Interviewer: A phenylalanine juts from a helix at this site on the diguanylate cyclase of Desulfofervidus auxilii, and an 80-residue minibinder is meant to cover it.

The target reads: MAVLDPYRIEDGNKIQEQLINEVYELRRQVAELKKIVIEYKKLEEKLKYLSFHDSLTGLYNRNYFEEEMKRLNTTRKYPVGIIIIDIDNLKFVNDTFGHVKGDELIKYVANILSSIFRKEDVVARIGGDEFAVILPNVNEKIVQSLCKRIKDNCNRNNNPLKVSVSLGYDIQYGQYKDIKEVFKMADSRMYKDKNGKKWAGS

The starting binder reads: MPEPLSGLSPEEVRERIIRVAGRYLSAKRSGDGAELEAAREEFAPLYAVYTPRQMLAVLEESPDADPAQLAFFRDHVDRR

Co-folded model of the target and the binder:
């Protein structure tokens, strides 16, 4: 195999032509790699979104809610409110009117919650019929007002099917009550609200 | 659009619940999609006024309540 001599005129022309072709090929490869990086970033952002958001409602999911509770235990910023919300009779709606109507009901409640709470509040769907809200820097009077607004908006029946929720809250005022205990108390109060409807003949 | 339920006696409400639940369960069993949708249209105004628990309570007061209807509503009442 003859070695090219860059100081021969004809060999110099061949080497220059090879270099020009390599530059074009490298530029083409760089352009292709740039497209791949852009698509990879889009996919990475989509995966991150899916890991923290509920696909039906666009709200935060259970994973994000639990991570936020862990973060709040370390920040020690008080008071922090937790509201637990449960859609009444969702199984009946699904079984009787179909899952499309059940999903519409879930989205309807999710939209109500999104309209009431601010961007600094964490609004999440944590179960099939359950939502939770984390409220930084809130007092009991404000939480009670927000709970009333949730029920009032649900009762205004712009939805073809009855919209009814059960809810409960608790507030963390200091370190003596862990955020998980606040969550458990809010959940217990939500369950009492649901049971109050059972025993009142509703 | 189904008629409002206002003005019905407790007995008339019970008879409406029995008829609509019966129609729904029959349509579901037969797989008749058009009849199922018609039954759903009648069920919606009942659900607008009564919860499944309230409808169950009405049926349980009837001495000849249909076991299939009772089972249906009992499956949808939260007993946690």
């Amino acid at each position: 195999m003859a070695v090219l001599d860059p100081y021969r005129i004809e060999d110099g022309n061949k080497i220059q032509e090879q270099l020009i072709n390599e530059v074009y090929e490298l530029r083409r490869q760089v352009a292709e790699l740039k497209k791949i990086v852009i698509e990879y970033k889009k996919l990475e952002e989509k995966l991150k979104y899916l890991s923290f958001h509920d696909s039906l409602t666009g709200l935060y999911n259970r994973n994000y809610f639990e991570e936020e509770m862990k973060r709040l235990n370390t920040t020690r910023k008080y008071p922090v409110g937790i509201i637990i919300i449960d859609i009444d009779n969702l199984k009946f709606v699904n079984d009787t009117f179909g899952h499309v109507k059940g999903d519409e009901l879930i989205k309807y409640v999710a939209n109500i919650l999104s309209s009431i709470f601010r961007k600094e509040d964490v609004v999440a769907r944590i179960g099939g019929d359950e939502f939770a809200v984390i409220l930084p820097n809130v007092n009991e009077k404000i939480v009670q007002s927000l709970c009333k607004r949730i029920k009032d908006n649900c009762n205004r029946n712009n939805n073809p099917l009855k919209v009814s929720v059960s809810l409960g809250y608790d507030i963390q005022y200091g370190q003596y009550k862990d955020i998980k205990e606040v969550f458990k108390m809010a959940d217990s109060r939500m369950y009492k609200d649901k049971n109050g409807k059972k025993w009142a003949g509703s | 659009m189904p008629e409002p339920l206002s003005g019905l006696s407790p007995e008339e409400v019970r008879e409406r619940i029995i008829r609509v639940a019966g129609r729904y369960l029959s349509a579901k069993r037969s797989g008749d999609g058009a009849e199922l949708e018609a039954a759903r249209e009648e069920f919606a105004p009942l659900y607008a006024v009564y919860t499944p628990r309230q409808m169950l309570a009405v049926l349980e007061e009837s001495p000849d309540a249909d076991p299939a209807q009772l089972a249906f509503f009992r499956d949808h009442v939260d007993r946690r």

How do they meet?

Designer: That ring, the target's Phe92, meets the binder's Phe43, Tyr47, Pro52 and much of helix 4, while the binder's tail reaches the target's Tyr191 and Lys194. Residues up to 80 here are the binder's, and higher numbers are the target's. All structures and outcomes are computed predictions, and real binding may differ.

Interviewer: Do R40E and A48V together improve recognition of the target?

Designer: No, predicted recognition worsens greatly. In helix 2, Arg40 hydrogen-bonds to the target's Thr96 backbone and lies against Phe97, while Ala48 grazes Lys162. The mutant has no reliable placement. Glutamate cannot donate that bond, a plausible cause, though valine may contribute.

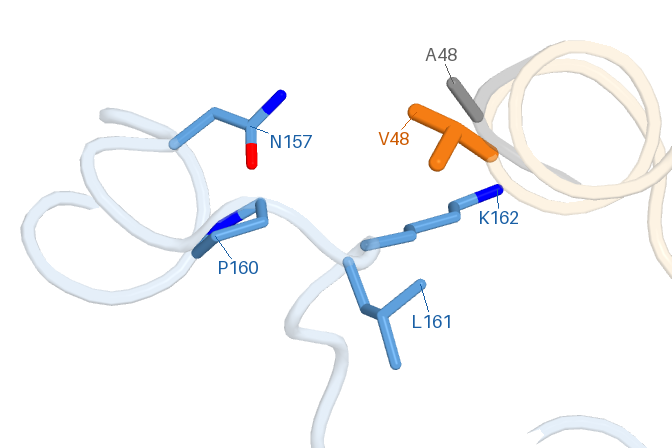
A48V overlaid on the earlier pose near the target's Leu161 and Lys162, with the old side chain gray, the new orange and target residues blue. These views use one predicted model apiece and draw its polar contacts as dashes; the discussion ignores those that don't recur across predictions.

Interviewer: Do D75N and H76V make this a better binder?

Designer: Yes, in the prediction, and both carry forward. In helix 4, Asp75 pairs with the target's Lys91 but sits near the like-charged Asp95; neutral Asn75 only brushes them. Val76 keeps the histidine's contacts with Lys91, Phe92 and Asp95, without its hydrogen bond to Asp95. Elsewhere, Tyr47 leaves Phe97 and Phe73 leaves Phe92. Less repulsion or a better nonpolar fit could explain the gain, but neither swap is isolated.

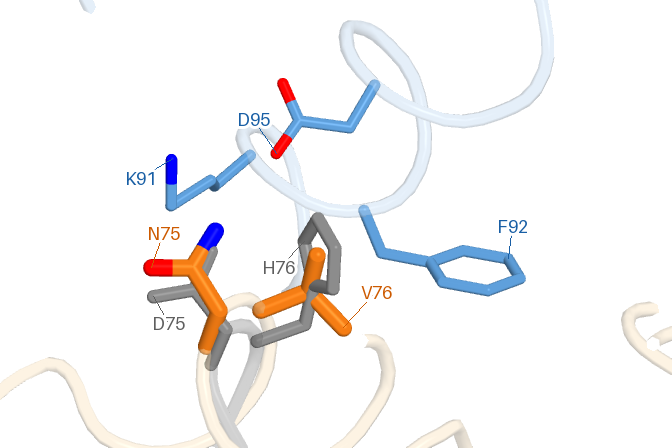
D75N and H76V beside the target's Lys91, Phe92 and Asp95.

Interviewer: Rate F43Y: helps, hurts, or neutral?

Designer: It is predicted to hurt badly. Phe43, in helix 2, nestles among the target's Phe92, Thr96 and Phe97. One added hydroxyl leaves no dependable pose, suggesting that this largely nonpolar patch lacks room or a partner for it.

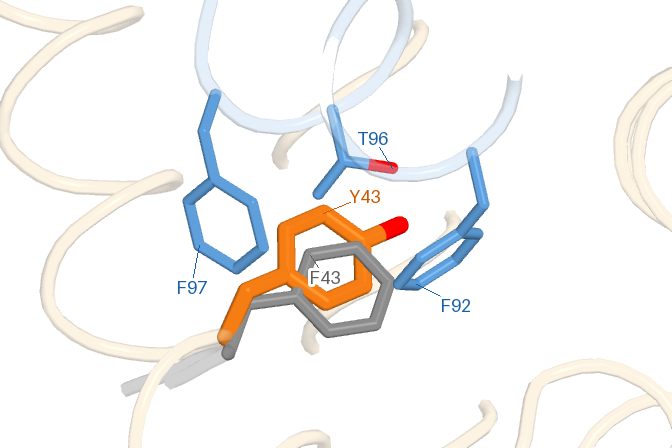
F43Y among the target's Phe92, Thr96 and Phe97.

Interviewer: Does R79D improve recognition?

Designer: No, modelled recognition is essentially unaffected. Arg79, in the tail, rests against the target's Lys91, whereas aspartate just reaches Lys194. Reversing the charge matters little, so the best design so far keeps arginine.

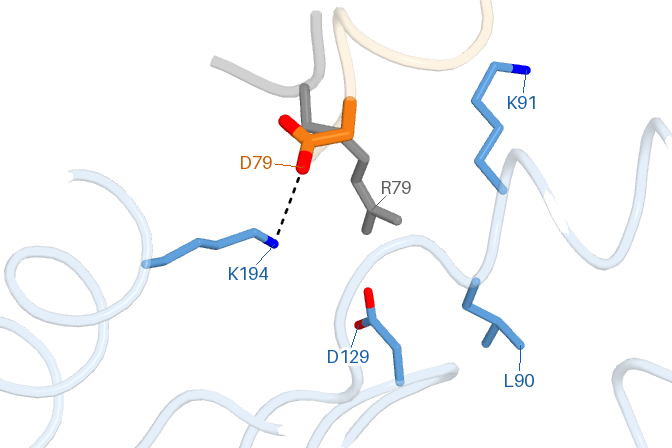
R79D near the target's Lys91 and Lys194.

Interviewer: Do F43Y and P52D together make a better binder?

Designer: No, a far worse one by prediction. Phe43 normally fills the aromatic patch and Pro52, in helix 3, meets the target's Asn89 and Phe92, but this mutant finds no settled position. F43Y does that alone, so we learn little about the aspartate.

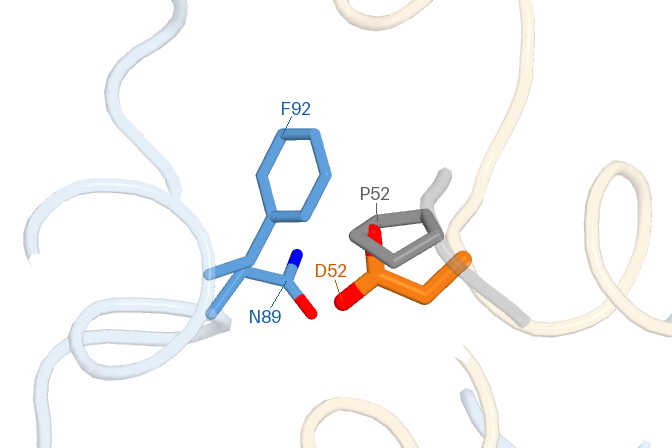
P52D overlaid on the earlier pose by the target's Asn89 and Phe92.

Interviewer: How would you rate V76G with R80Y?

Designer: The pair is expected to hurt greatly. Val76 covers the target's Lys91, Phe92 and Asp95, while glycine only skims Phe92. At the tail's tip, tyrosine touches Tyr191 as Arg80 does. Added contacts from the binder's Tyr47, Phe72 and Phe73 don't compensate. Glycine probably leaves a gap and loosens the helix, though the tyrosine may share responsibility.

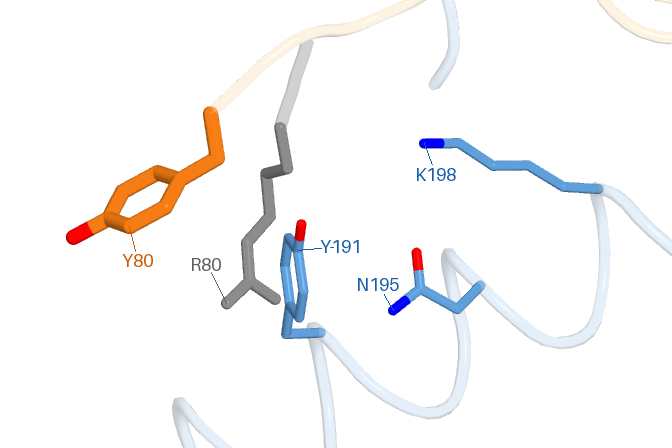
R80Y near the target's Tyr191, Asn195 and Lys198.

Interviewer: Does Y24F improve recognition?

Designer: Yes, predicted recognition improves, and Phe24 joins the best design so far. In helix 1, the ring stays against the target's Thr96 but gives up a hydrogen bond to the Asp95 backbone. Meanwhile the tail's Asp78 gains a salt bridge to Lys194, while nearing the like-charged Asp88. The hydroxyl seems dispensable, but the local contacts don't explain the gain.

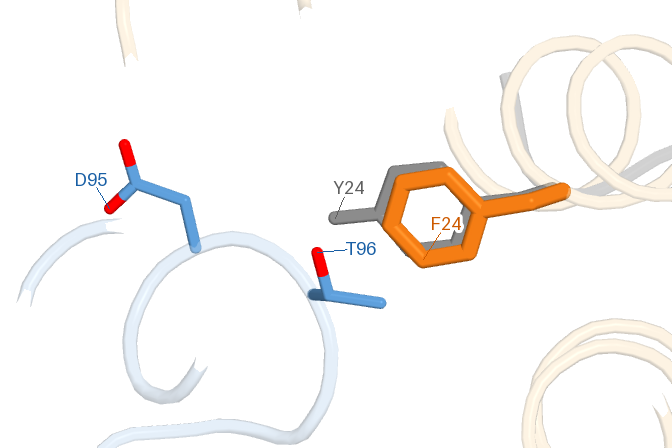
Y24F beside the target's Asp95 and Thr96.

Interviewer: Do R40N and Y47D make a better binder?

Designer: No, the forecast is far worse, with no trustworthy pose. Arg40 supplies the bond to the target's Thr96. Tyr47, also in helix 2, spans Asn89, Phe92, Val93, Leu161 and Lys162, and its backbone hydrogen-bonds to Lys162. Asparagine may fall short, and aspartate puts a charge where a broad ring fits. Either could be responsible.

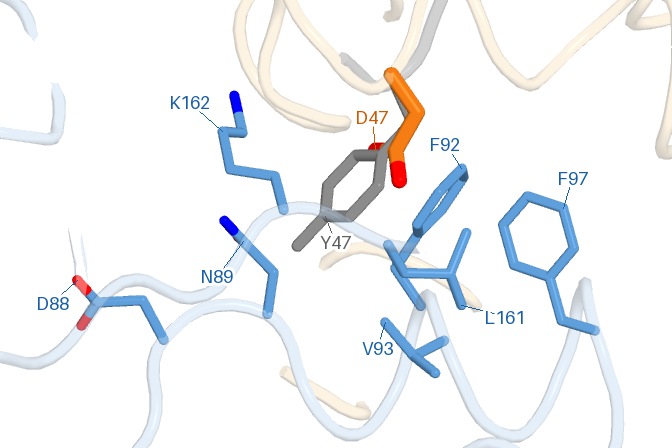
Y47D overlaid on the earlier pose among the target's Phe92, Val93, Leu161 and Lys162.

Interviewer: Rate F24M with N75E.

Designer: They hurt severely in the prediction. Phe24 leans on the target's Thr96 and Asn75 lightly touches Lys91 and Asp95; the mutant's placement is uncertain. Methionine replaces a rigid ring with a flexible chain, and glutamate restores negative charge near Asp95, but their effects can't be separated.

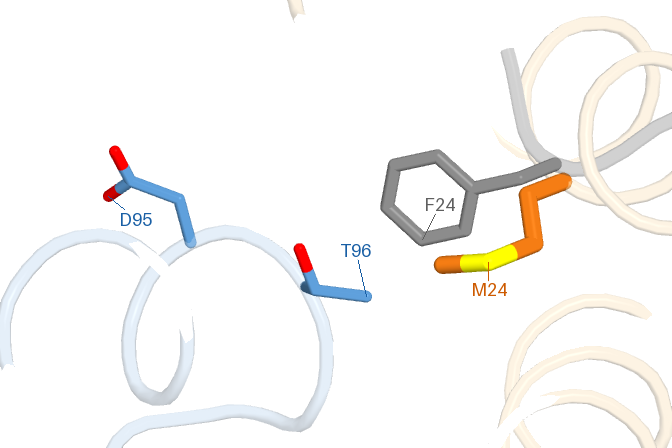
F24M near the target's Asp95 and Thr96.

Interviewer: Does P52M improve recognition?

Designer: No, computed recognition falls sharply. Proline fits against the target's Asn89 and Phe92, and methionine leaves no convincing pose. Nonpolar character is apparently insufficient: proline's compact shape, or its constraint on the backbone, probably matters.

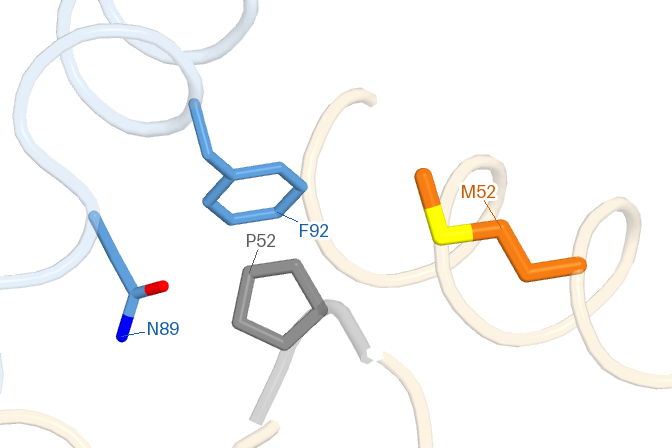
P52M overlaid on the earlier pose beside the target's Asn89 and Phe92.

Interviewer: Does M1P make a better binder?

Designer: No, it's predicted to be much the same. Neither residue at this end of the chain keeps in contact with the target, and methionine stays.

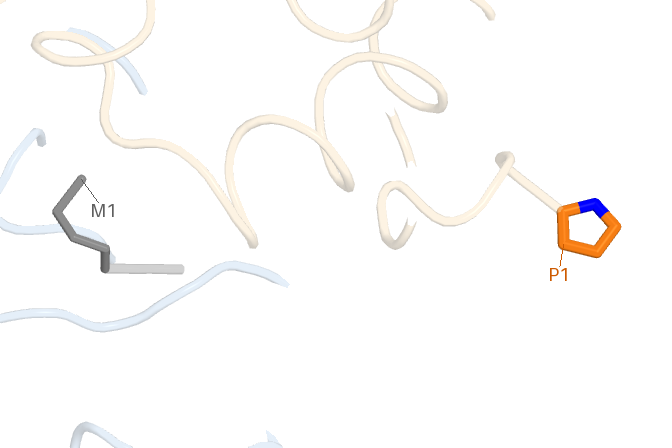
M1P, with the old binder overlaid on the new pose and no target residue close enough to draw.

Interviewer: Q54V with R80S: helps, hurts, or neutral?

Designer: Hurts, by prediction. In the best design so far, Arg80 forms salt bridges with the target's Asp86 and Glu130 and lies against Tyr191. Serine merely grazes Tyr191 and Asn195. In helix 3, Gln54 has no lasting contact and valine skims Gly201. Tyr47 also loses its bond to Lys162, while Phe72 gains contact with Asp95. The lost charge pairing is the likeliest cause, though it isn't isolated.

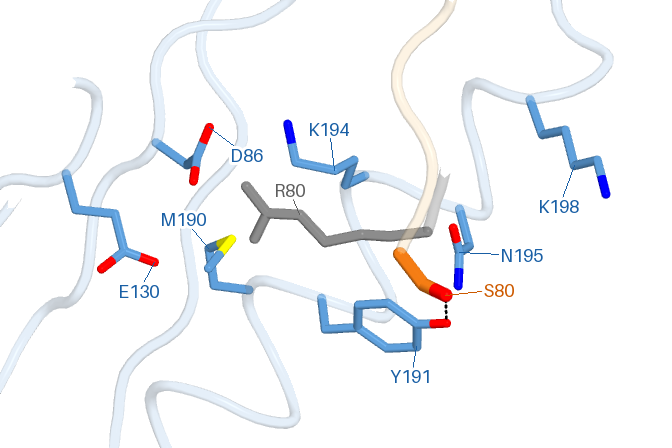
R80S near the target's Asp86, Glu130, Tyr191 and Asn195.

Interviewer: Do M55V and F72Y improve recognition?

Designer: No, expected recognition is far poorer, without a reliable pose. Met55 in helix 3 brushes the target's Phe92, and Phe72 in helix 4 presses against it. A hydroxyl may be unwelcome there, or branched valine may disturb its helix.

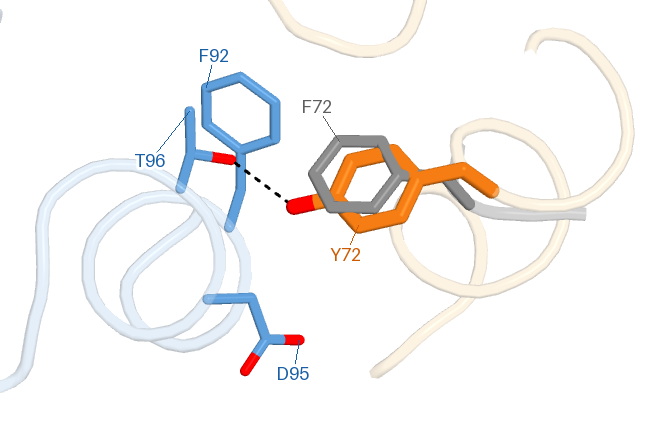
F72Y beside the target's Phe92, Asp95 and Thr96.

Interviewer: Does M1E make a better binder?

Designer: No, the prediction hardly changes, so it isn't kept. Glutamate, like methionine, makes no lasting target contact. Elsewhere Phe72 picks up the target's Asp95 and Phe73 its Phe92, without evident benefit.

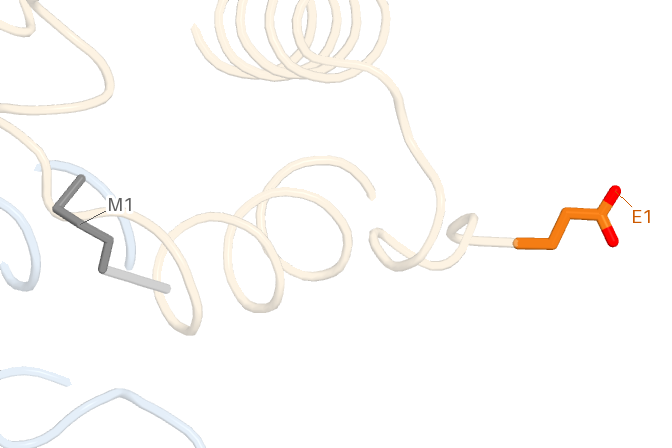
M1E, with the old binder overlaid on the new pose and no target residue within drawing range.

Interviewer: Rate R40N with R79Q.

Designer: They are predicted to hurt heavily, leaving the placement unresolved. Arg79 now has no steady contact and earlier tolerates aspartate, so suspicion falls on position 40. Asparagine can donate hydrogen bonds, but is probably too short to reach the target's Thr96 backbone and cover Phe97.

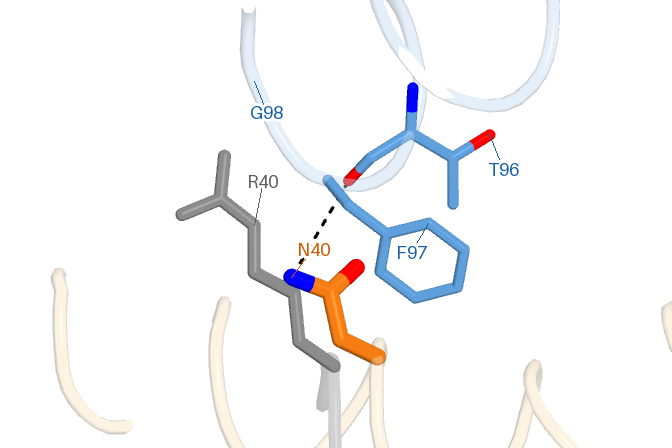
R40N near the target's Thr96, Phe97 and Gly98.

Interviewer: Do R40A and R80Y improve recognition?

Designer: No, modelled recognition is much worse, and no firm pose emerges. Alanine cannot make Arg40's bond to the target's Thr96, and tyrosine lacks Arg80's charge for Asp86 and Glu130. Either loss might suffice.

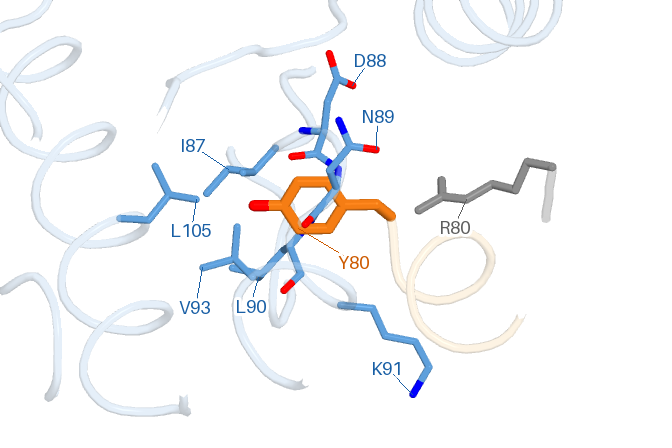
R80Y overlaid on the earlier pose near the target's Asp88, Asn89 and Lys91.

Interviewer: Do K28N and R80Y make a better binder?

Designer: No, a far worse one computationally, with no credible placement. Lys28, in helix 1, only grazes the target's Asp95, so losing Arg80's salt bridges looks more important. Still, asparagine also removes a positive charge near that aspartate.

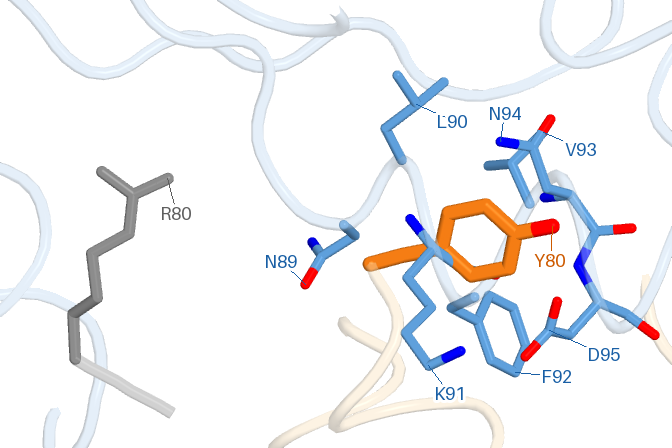
R80Y overlaid on the earlier pose near the target's Lys91, Phe92 and Asp95.

Interviewer: Which design comes out best overall?

Designer: The one carrying Y24F, D75N and H76V, predicted to be far better than the start, with a confidently modelled interface.

Its sequence is: MPEPLSGLSPEEVRERIIRVAGRFLSAKRSGDGAELEAAREEFAPLYAVYTPRQMLAVLEESPDADPAQLAFFRNVVDRR

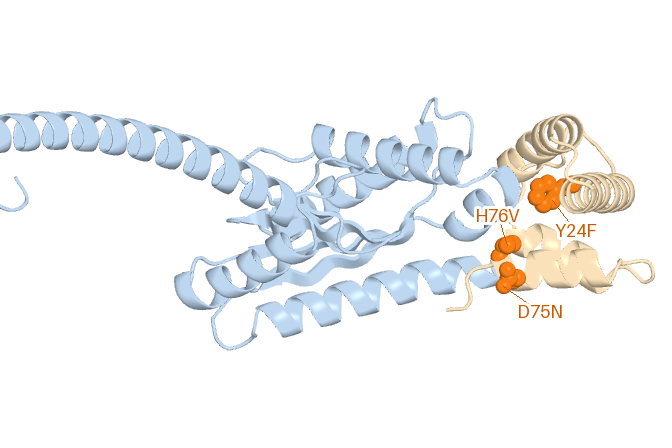
The final complex, target pale blue and binder pale orange, with side chains that differ from the start as orange spheres.

Interviewer: What does this target want from a binder?

Designer: The predictions favor a close, mostly nonpolar fit around its Phe92, Thr96 and Phe97. Single swaps support phenylalanine over tyrosine at binder positions 24 and 43, and proline at 52. Contacts and paired swaps suggest keeping the rings of Tyr47 and Phe72, with neutral Asn75 and compact Val76 by the target's Lys91 and Asp95. Small Ala44 also touches Phe97, but is never varied.

At the edges, they favor long, positive side chains: Arg40 for the target's Thr96 backbone, and Arg80 for Asp86 and Glu130. Every mutant lacking either fares worse, though always with a second swap. Asp78 adds a salt bridge to Lys194, while positions 1 and 79 appear tolerant. The predictions argue against adding hydroxyls or charges around Phe92, stripping position 76 to glycine, or replacing either of those arginines.